The starting design is a nanobody that sits against strands and loops of a PLAT domain-containing protein, using all three CDRs and part of its framework.

Target: MANISRIDVRIATGNRSGAGTNGHIFIGACGREFVIDSSDDDFERGADRTYTLGAGGNVSHKEFNDPRNPQLNTGHLTRFPVYLRFEPAGDHADWNLEQVDITVNPGENQVKYTTLASGPNLWLGQNYGKMIYLKGT

Starting nanobody: EVQLVESGGGLVQPGRSLTLSCAASGFTSDAYATGWYRQAPGKQRELVAAIQGRALIYADSVKGRFTISRDNAKNSIYLQMNSLRPEDTALYYCAALILVTGDFELYWGQGTQVTVSS

Computed backbone of the complex, before any changes:
Amino acid sequence: MANISRIDVRIATGNRSGAGTNGHIFIGACGREFVIDSSDDDFERGADRTYTLGAGGNVSHKEFNDPRNPQLNTGHLTRFPVYLRFEPAGDHADWNLEQVDITVNPGENQVKYTTLASGPNLWLGQNYGKMIYLKGT
Amino acid sequence: EVQLVESGGGLVQPGRSLTLSCAASGFTSDAYATGWYRQAPGKQRELVAAIQGRALIYADSVKGRFTISRDNAKNSIYLQMNSLRPEDTALYYCAALILVTGDFELYWGQGTQVTVSS
Repeated sequence: MANISRIDVRIATGNRSGAGTNGHIFIGACGREFVIDSSDDDFERGADRTYTLGAGGNVSHKEFNDPRNPQLNTGHLTRFPVYLRFEPAGDHADWNLEQVDITVNPGENQVKYTTLASGPNLWLGQNYGKMIYLKGT
Repeated sequence: EVQLVESGGGLVQPGRSLTLSCAASGFTSDAYATGWYRQAPGKQRELVAAIQGRALIYADSVKGRFTISRDNAKNSIYLQMNSLRPEDTALYYCAALILVTGDFELYWGQGTQVTVSS
């Protein structure tokens, strides 16, 4: 069991018509939910970006998206689901998710999670389910 | 419409306590985070304490002395400030971070002054 200092989240949006979204993407871990946001175009068609929570963080409003405040630990990862949740907004009700990978404490004592299913046909949104659980690897 | 109204500020001696209150309307089910910022003269506004979901977030300078809480029935957020120090002197703002399409918007009230001095 170790303190969590950093969580890296890779999110890839599919490269097909209608894939992108202006909705909100959340990562659930350790009984807490983090919002993934760094610009207005984070989840456009074909985007493939890595976001960092905690040490070296590059997300918006870092003070609310920090696994160090309150401090989380790797023991919490097994007590709660690890998931991605999509909340649609505007006219783009659905989002094509190509891939999501989560690395907790990259490098030393890291723990990884990935999708149970992956693109090219994974859709989330108003016309599909809004949430996907991730599995440890 | 989001409205945040602070109360409870005042002049107190070091070591004493104050409770700040924030009456909130127009949003509480939609806020990503709610809490308190403060701004001392000539300094930048800083986060003091916040509630995000079930997480309680505190600045290091106030941990162990300040406690944030929420009363959902009254749509109110409270900051209990114990063991006050002169460096806690600031204008205290209630704040809410609201999700909008593609972004976040931070709202706050007009603030309530806390002055800690002999």

Numbering is sequential along each chain, not an antibody scheme. Binder Ala33, Tyr37, Leu47, Ala50, Ile57 and Leu97 gather around target Phe64, while binder Tyr32, Leu99 and Phe104 cover a patch around target Phe26 and Val35. All structures and outcomes here are computed, with no experiment behind them.

## Round 1: Ala33Ile, Phe104Trp

Binder Ala33 touches target Phe64, and binder Phe104 lies against target Val35, Asp37 and His61. Given these substitutions, the model expects weaker binding. Ile33 keeps its partner and Trp104 adds target Phe26, but the pose shifts. Binder Tyr32 trades its original hydrogen bonds for one to the side chain of target Glu33, perhaps displaced by the added bulk.

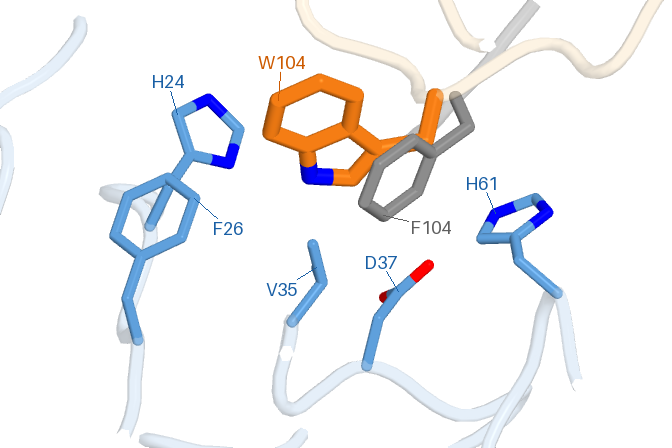
Phe104Trp beside target Phe26, Val35 and His61, with the old side chain gray, the new one orange and target residues blue. These views use one predicted model apiece and draw its polar contacts as dashes; some don't hold up in repeat predictions, and the text doesn't count them.

## Round 2: Tyr32His, Phe104Trp

Binder Tyr32 shares target Val35 with Phe104, touches target Phe26, and hydrogen-bonds to target Asn65 and the Glu33 and Val35 backbone. When this pair is modeled, the complex is strongly destabilized. His32 retains only target Val35, and Trp104 leaves target Asp37 and His61. Histidine may be too short for tyrosine's bonds in this pose.

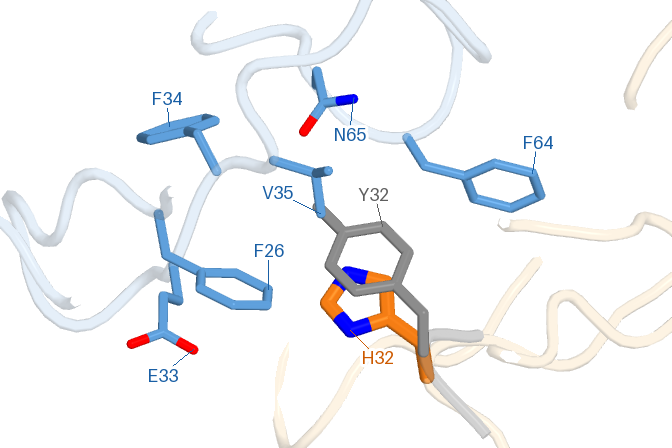
Tyr32His beside target Phe26, Glu33, Val35 and Asn65.

## Round 3: Ala50Ile, Leu99Phe, Gly102Met

Ala50 meets target Phe64, Leu99 covers target His24 and Phe26, and Gly102 bonds backbone to backbone with target Asn22. Predicted engagement falls far below the baseline. No reliable pose emerges, so crowding by the larger side chains is only a guess.

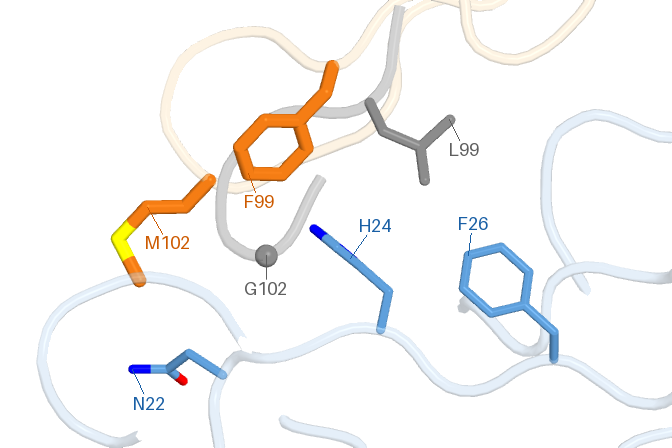
Gly102Met and Leu99Phe near target Asn22, His24 and Phe26.

## Round 4: Tyr32Pro, Leu56Thr, Ile57Trp

Tyr32 bonds to the target's strand backbone, Leu56 grazes target Pro70, and Ile57 rests on target Phe64 and Asn69. For predicted binding, this set is highly detrimental. The model cannot place the binder reliably. Proline lacks tyrosine's hydroxyl and restricts the backbone, which may contribute.

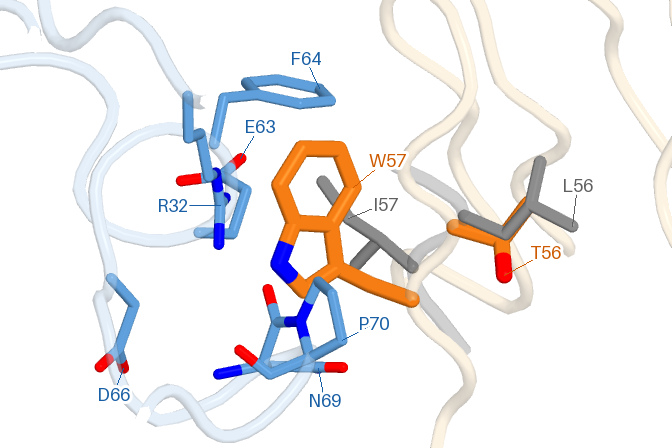
Ile57Trp and Leu56Thr overlaid on the earlier pose, near target Phe64, Asn69 and Pro70.

## Round 5: Ile57Thr, Val100Met, Phe104Tyr

Ile57 touches target Phe64, Val100's backbone bonds to target His24, and Phe104 leans on target Val35 and His61. The model suggests much lower affinity than before. Without a dependable pose, contacts cannot explain why.

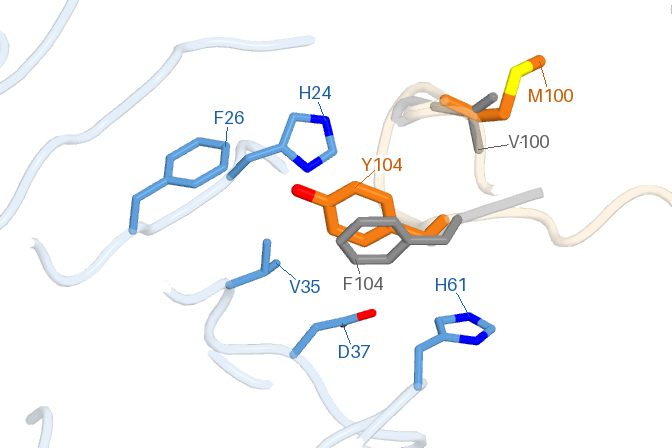
Phe104Tyr and Val100Met near target His24, Val35 and His61.

## Round 6: Ala33Ile, Thr34Ala

Ala33 sits against target Phe64, while Thr34 has no consistent target contact. The model expects improved binding, and this becomes the baseline. Ile33 stays on target Phe64 and Ala34 brushes it. The pose shifts, with binder Tyr32 changing bonds as in round 1 and binder Tyr37 gaining packing and a backbone bond at target Glu63. Isoleucine may fill the hydrophobic site better, but it also appeared in round 1's loss, so its companion matters.

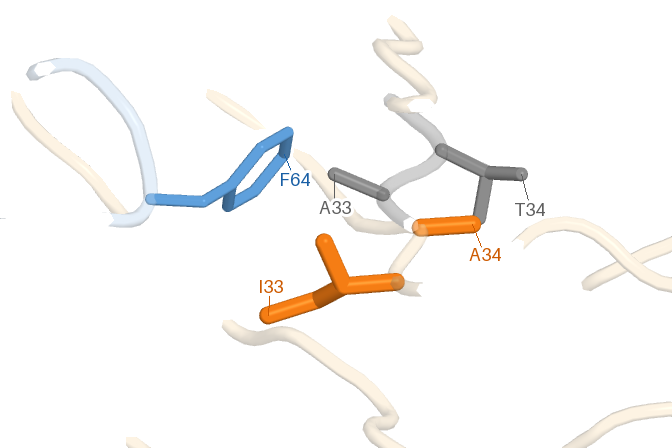
Ala33Ile and Thr34Ala beside target Phe64.

## Round 7: Ala55Asn, Leu106Thr

Ala55 now only grazes target Gly31, and Leu106 lies against target Glu63 and Phe64. The modeled complex is stabilized, and both substitutions carry forward. Asn55 bonds to the backbone of target Gly31, and Thr106 to target Glu63. Both give a polar target group a partner, plausibly outweighing lost packing on target Phe64.

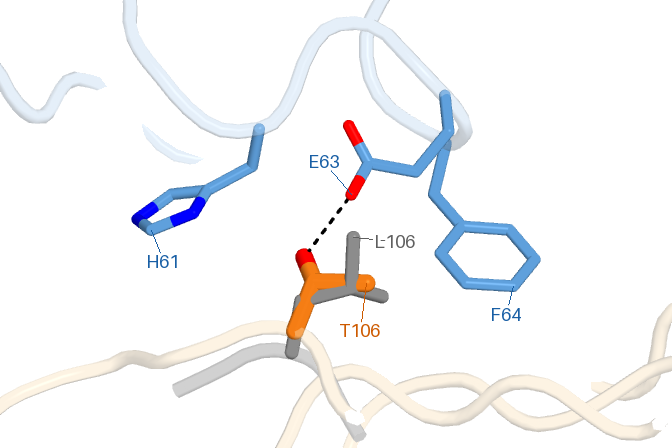
Leu106Thr beside target His61, Glu63 and Phe64.

## Round 8: Ile57Phe, Phe104Trp

Ile57 now contacts target Arg32 and Pro70, and Phe104 contacts target His24, Phe26, Val35 and His61. Predicted engagement is reduced relative to the baseline. Phe57 keeps the same partners, and Trp104 adds hydrogen bonds to target His24 and His61. However, binder Tyr37 loses its bond to target Asn69 and binder Ala50 leaves target Phe64, so local gains may cost fit elsewhere.

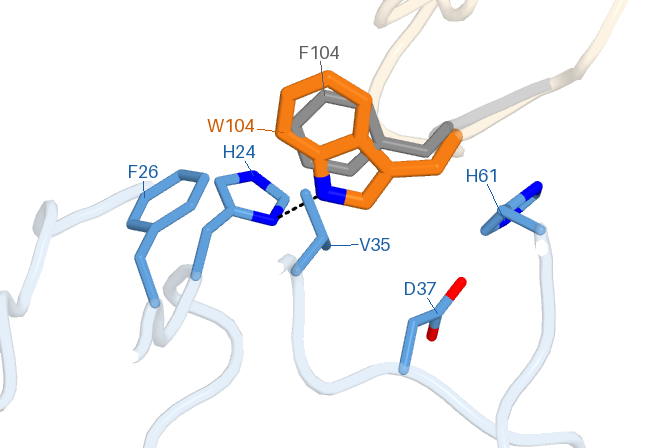
Phe104Trp among target His24, Phe26, Val35 and His61.

## Round 9: Tyr32Phe, Gly35Ala, Asn55Tyr

Tyr32 bonds to target Glu33, Gly35 skims target Phe64, and Asn55 bonds to target Gly31. The combination is very detrimental to predicted binding. The pose shifts, Ala35 has no stable contact, and Tyr55 reaches target Cys30, Arg32, Pro70 and Leu72. Phe32 keeps its packing but cannot bond to target Glu33, a likely cost.

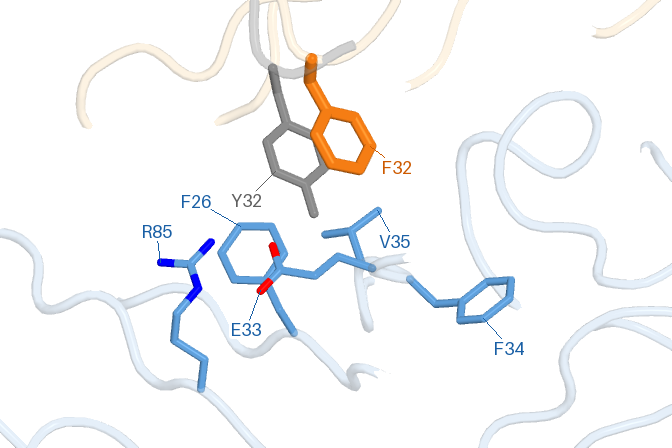
Tyr32Phe beside target Phe26, Glu33 and Val35.

## Round 10: Tyr32Phe, Phe104Asn

Both original rings rest on target Phe26 and Val35. The model puts affinity far below the baseline. Phe32 again lacks the bond to target Glu33. Asn104 bonds to target Asp37 and His61 but abandons target His24, Phe26 and Val35, probably a poor exchange for aromatic packing.

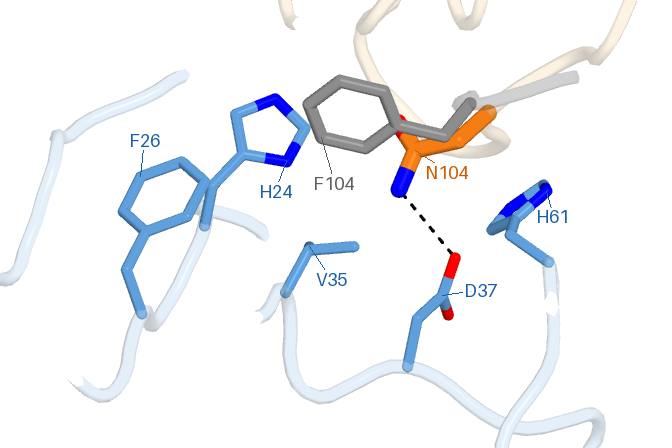
Phe104Asn near target Phe26, Val35, Asp37 and His61.

## Round 11: Tyr32His, Ile57Phe, Gly102Asn

Tyr32 bonds to target Glu33, Ile57 touches target Arg32 and Pro70, and Gly102 just reaches target His24. Given these substitutions, the model expects improved binding, and all three join the baseline. His32 keeps the bond and packing, Phe57 extends onto target Gly31 and Leu72, and Asn102's backbone bonds to target His24. His32 and Phe57 each lost earlier alongside Trp104, suggesting that their value depends on companions and pose.

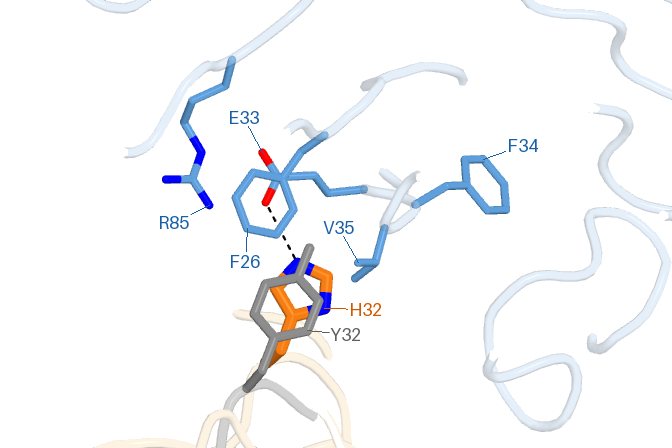
Tyr32His beside target Phe26, Glu33 and Val35.

## Round 12: Leu99Thr, Glu105Ser, Thr106Asn

Leu99 rests on target His24, Glu105 grazes target His61, and Thr106 engages target Glu63 and Phe64. The modeled complex is destabilized. Thr99 hardly reaches its partner, Ser105 has no lasting contact, and Asn106 keeps target Glu63 but loses target Phe64. Reduced nonpolar packing is the likely cause.

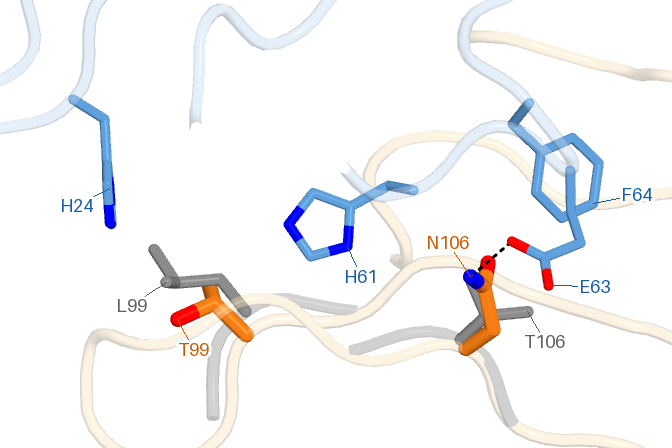
Thr106Asn and Leu99Thr near target His24, Glu63 and Phe64.

## Round 13: His32Met, Gly35Leu, Gln52Arg

His32 and Gln52 bond to the side chain and backbone of target Glu33, respectively, and Gly35 skims target Phe64. Predicted engagement drops far below the baseline. No trustworthy pose results, possibly because both polar anchors change while leucine adds bulk.

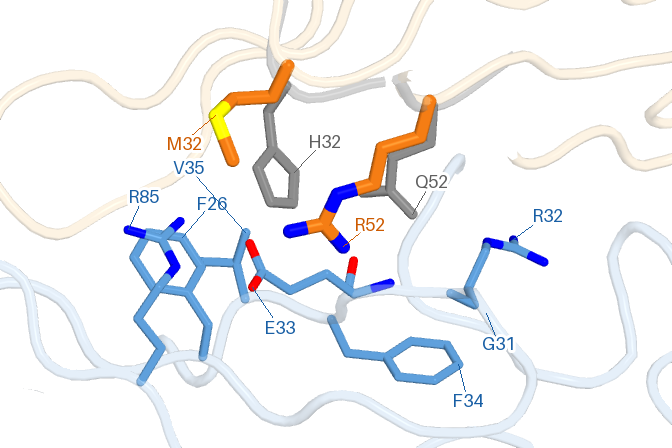
Gln52Arg and His32Met overlaid on the earlier pose, near target Phe26, Arg32 and Glu33.

## Round 14: Gly35Ala, Gln52Thr, Phe104Arg

Gly35 borders target Phe64, Gln52 holds target Glu33, and Phe104 covers the patch around target Phe26. For predicted binding, this set is severely detrimental. The pose is uncertain, but threonine may lack glutamine's reach, and arginine would bring charge to a largely nonpolar patch.

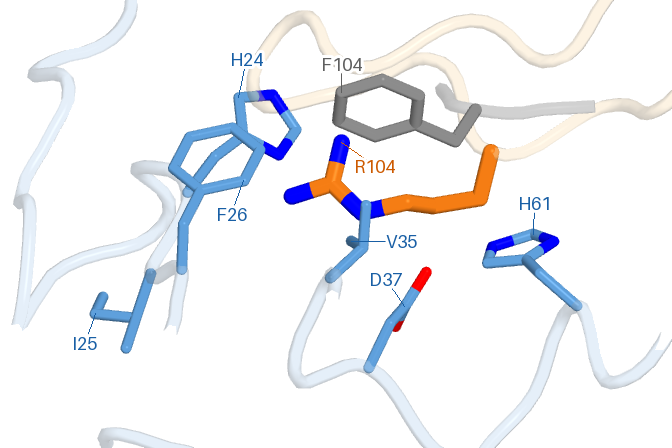
Phe104Arg overlaid on the earlier pose, near target His24, Phe26 and Val35.

## Round 15: Gln52Lys, Thr106Tyr

Gln52 bonds to the backbone of target Glu33, and Thr106 to target Glu63. The model suggests much lower affinity and settles on no clear pose. Lysine might be repelled by target Arg32, and tyrosine might not fit threonine's space.

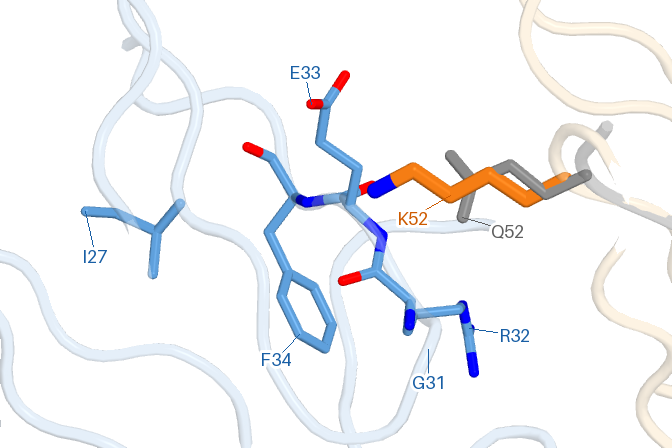
Gln52Lys overlaid on the earlier pose, near target Gly31, Arg32 and Glu33.

## Round 16: Asn55Ser, Phe104Met

Asn55 bonds to and rests against target Gly31, while Phe104 spans target His24, Phe26, Val35 and His61. The model expects greatly diminished binding. Ser55 keeps the bond without the packing, and Met104 retains only target His61. A flexible chain apparently cannot replace the ring's broad face.

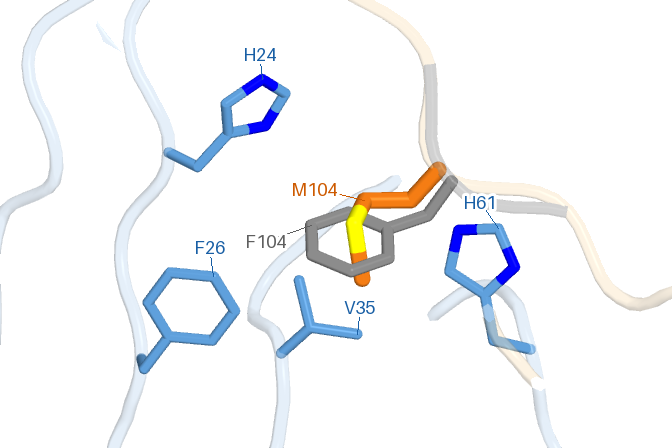
Phe104Met among target His24, Phe26, Val35 and His61.

## Round 17: Gly35Leu, Asn55Asp

Gly35 lightly touches target Phe64, and Asn55 bonds to the backbone of target Gly31. When these are modeled, the complex is strongly destabilized, with no reliable pose. Leucine may crowd the interface, and aspartate lacks asparagine's side-chain hydrogen-bond donor.

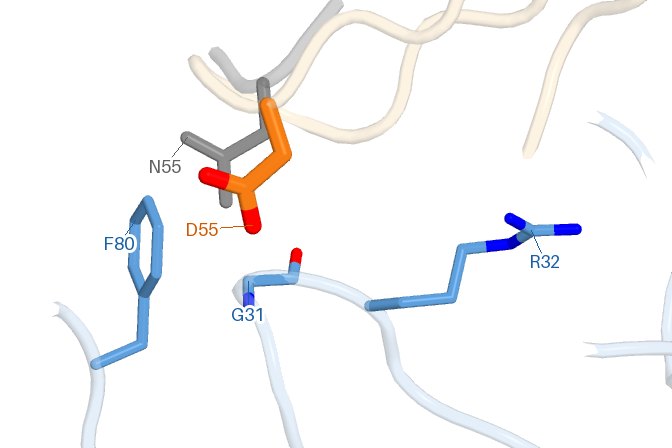
Asn55Asp overlaid on the earlier pose, near target Gly31, Arg32 and Phe80.

## What the predictions favor

The best design comes from round 11, with a confidently modeled interface and far better predicted binding than the start. It carries Tyr32His, Ala33Ile, Thr34Ala, Ala55Asn, Ile57Phe, Gly102Asn and Leu106Thr.

Final nanobody: EVQLVESGGGLVQPGRSLTLSCAASGFTSDAHIAGWYRQAPGKQRELVAAIQGRNLFYADSVKGRFTISRDNAKNSIYLQMNSLRPEDTALYYCAALILVTNDFETYWGQGTQVTVSS

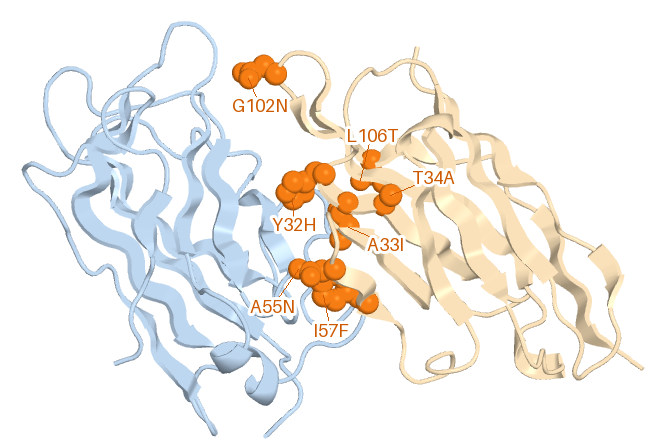
The final complex, with the target pale blue, the binder pale orange and side chains that differ from the start as orange spheres.

Substitutions always came in groups, so individual preferences are inferences. The predictions favor hydrophobic side chains around target Phe64, supplied by binder Ile33, Leu47, Ala95 and Leu97. They favor phenylalanine at binder position 104, across target His24, Phe26, Val35 and His61, and, in the final setting, at 57 beside target Pro70 and Leu72. Around this packing, they favor well-placed hydrogen-bond donors: binder His32 and Gln52 for target Glu33, binder Asn55 for target Gly31, and binder Tyr37 and Thr106 for target Glu63.

They argue against replacing binder Phe104 or Gln52, enlarging binder Gly35, or removing hydrogen bonding at binder position 32, since every variant doing so fares worse.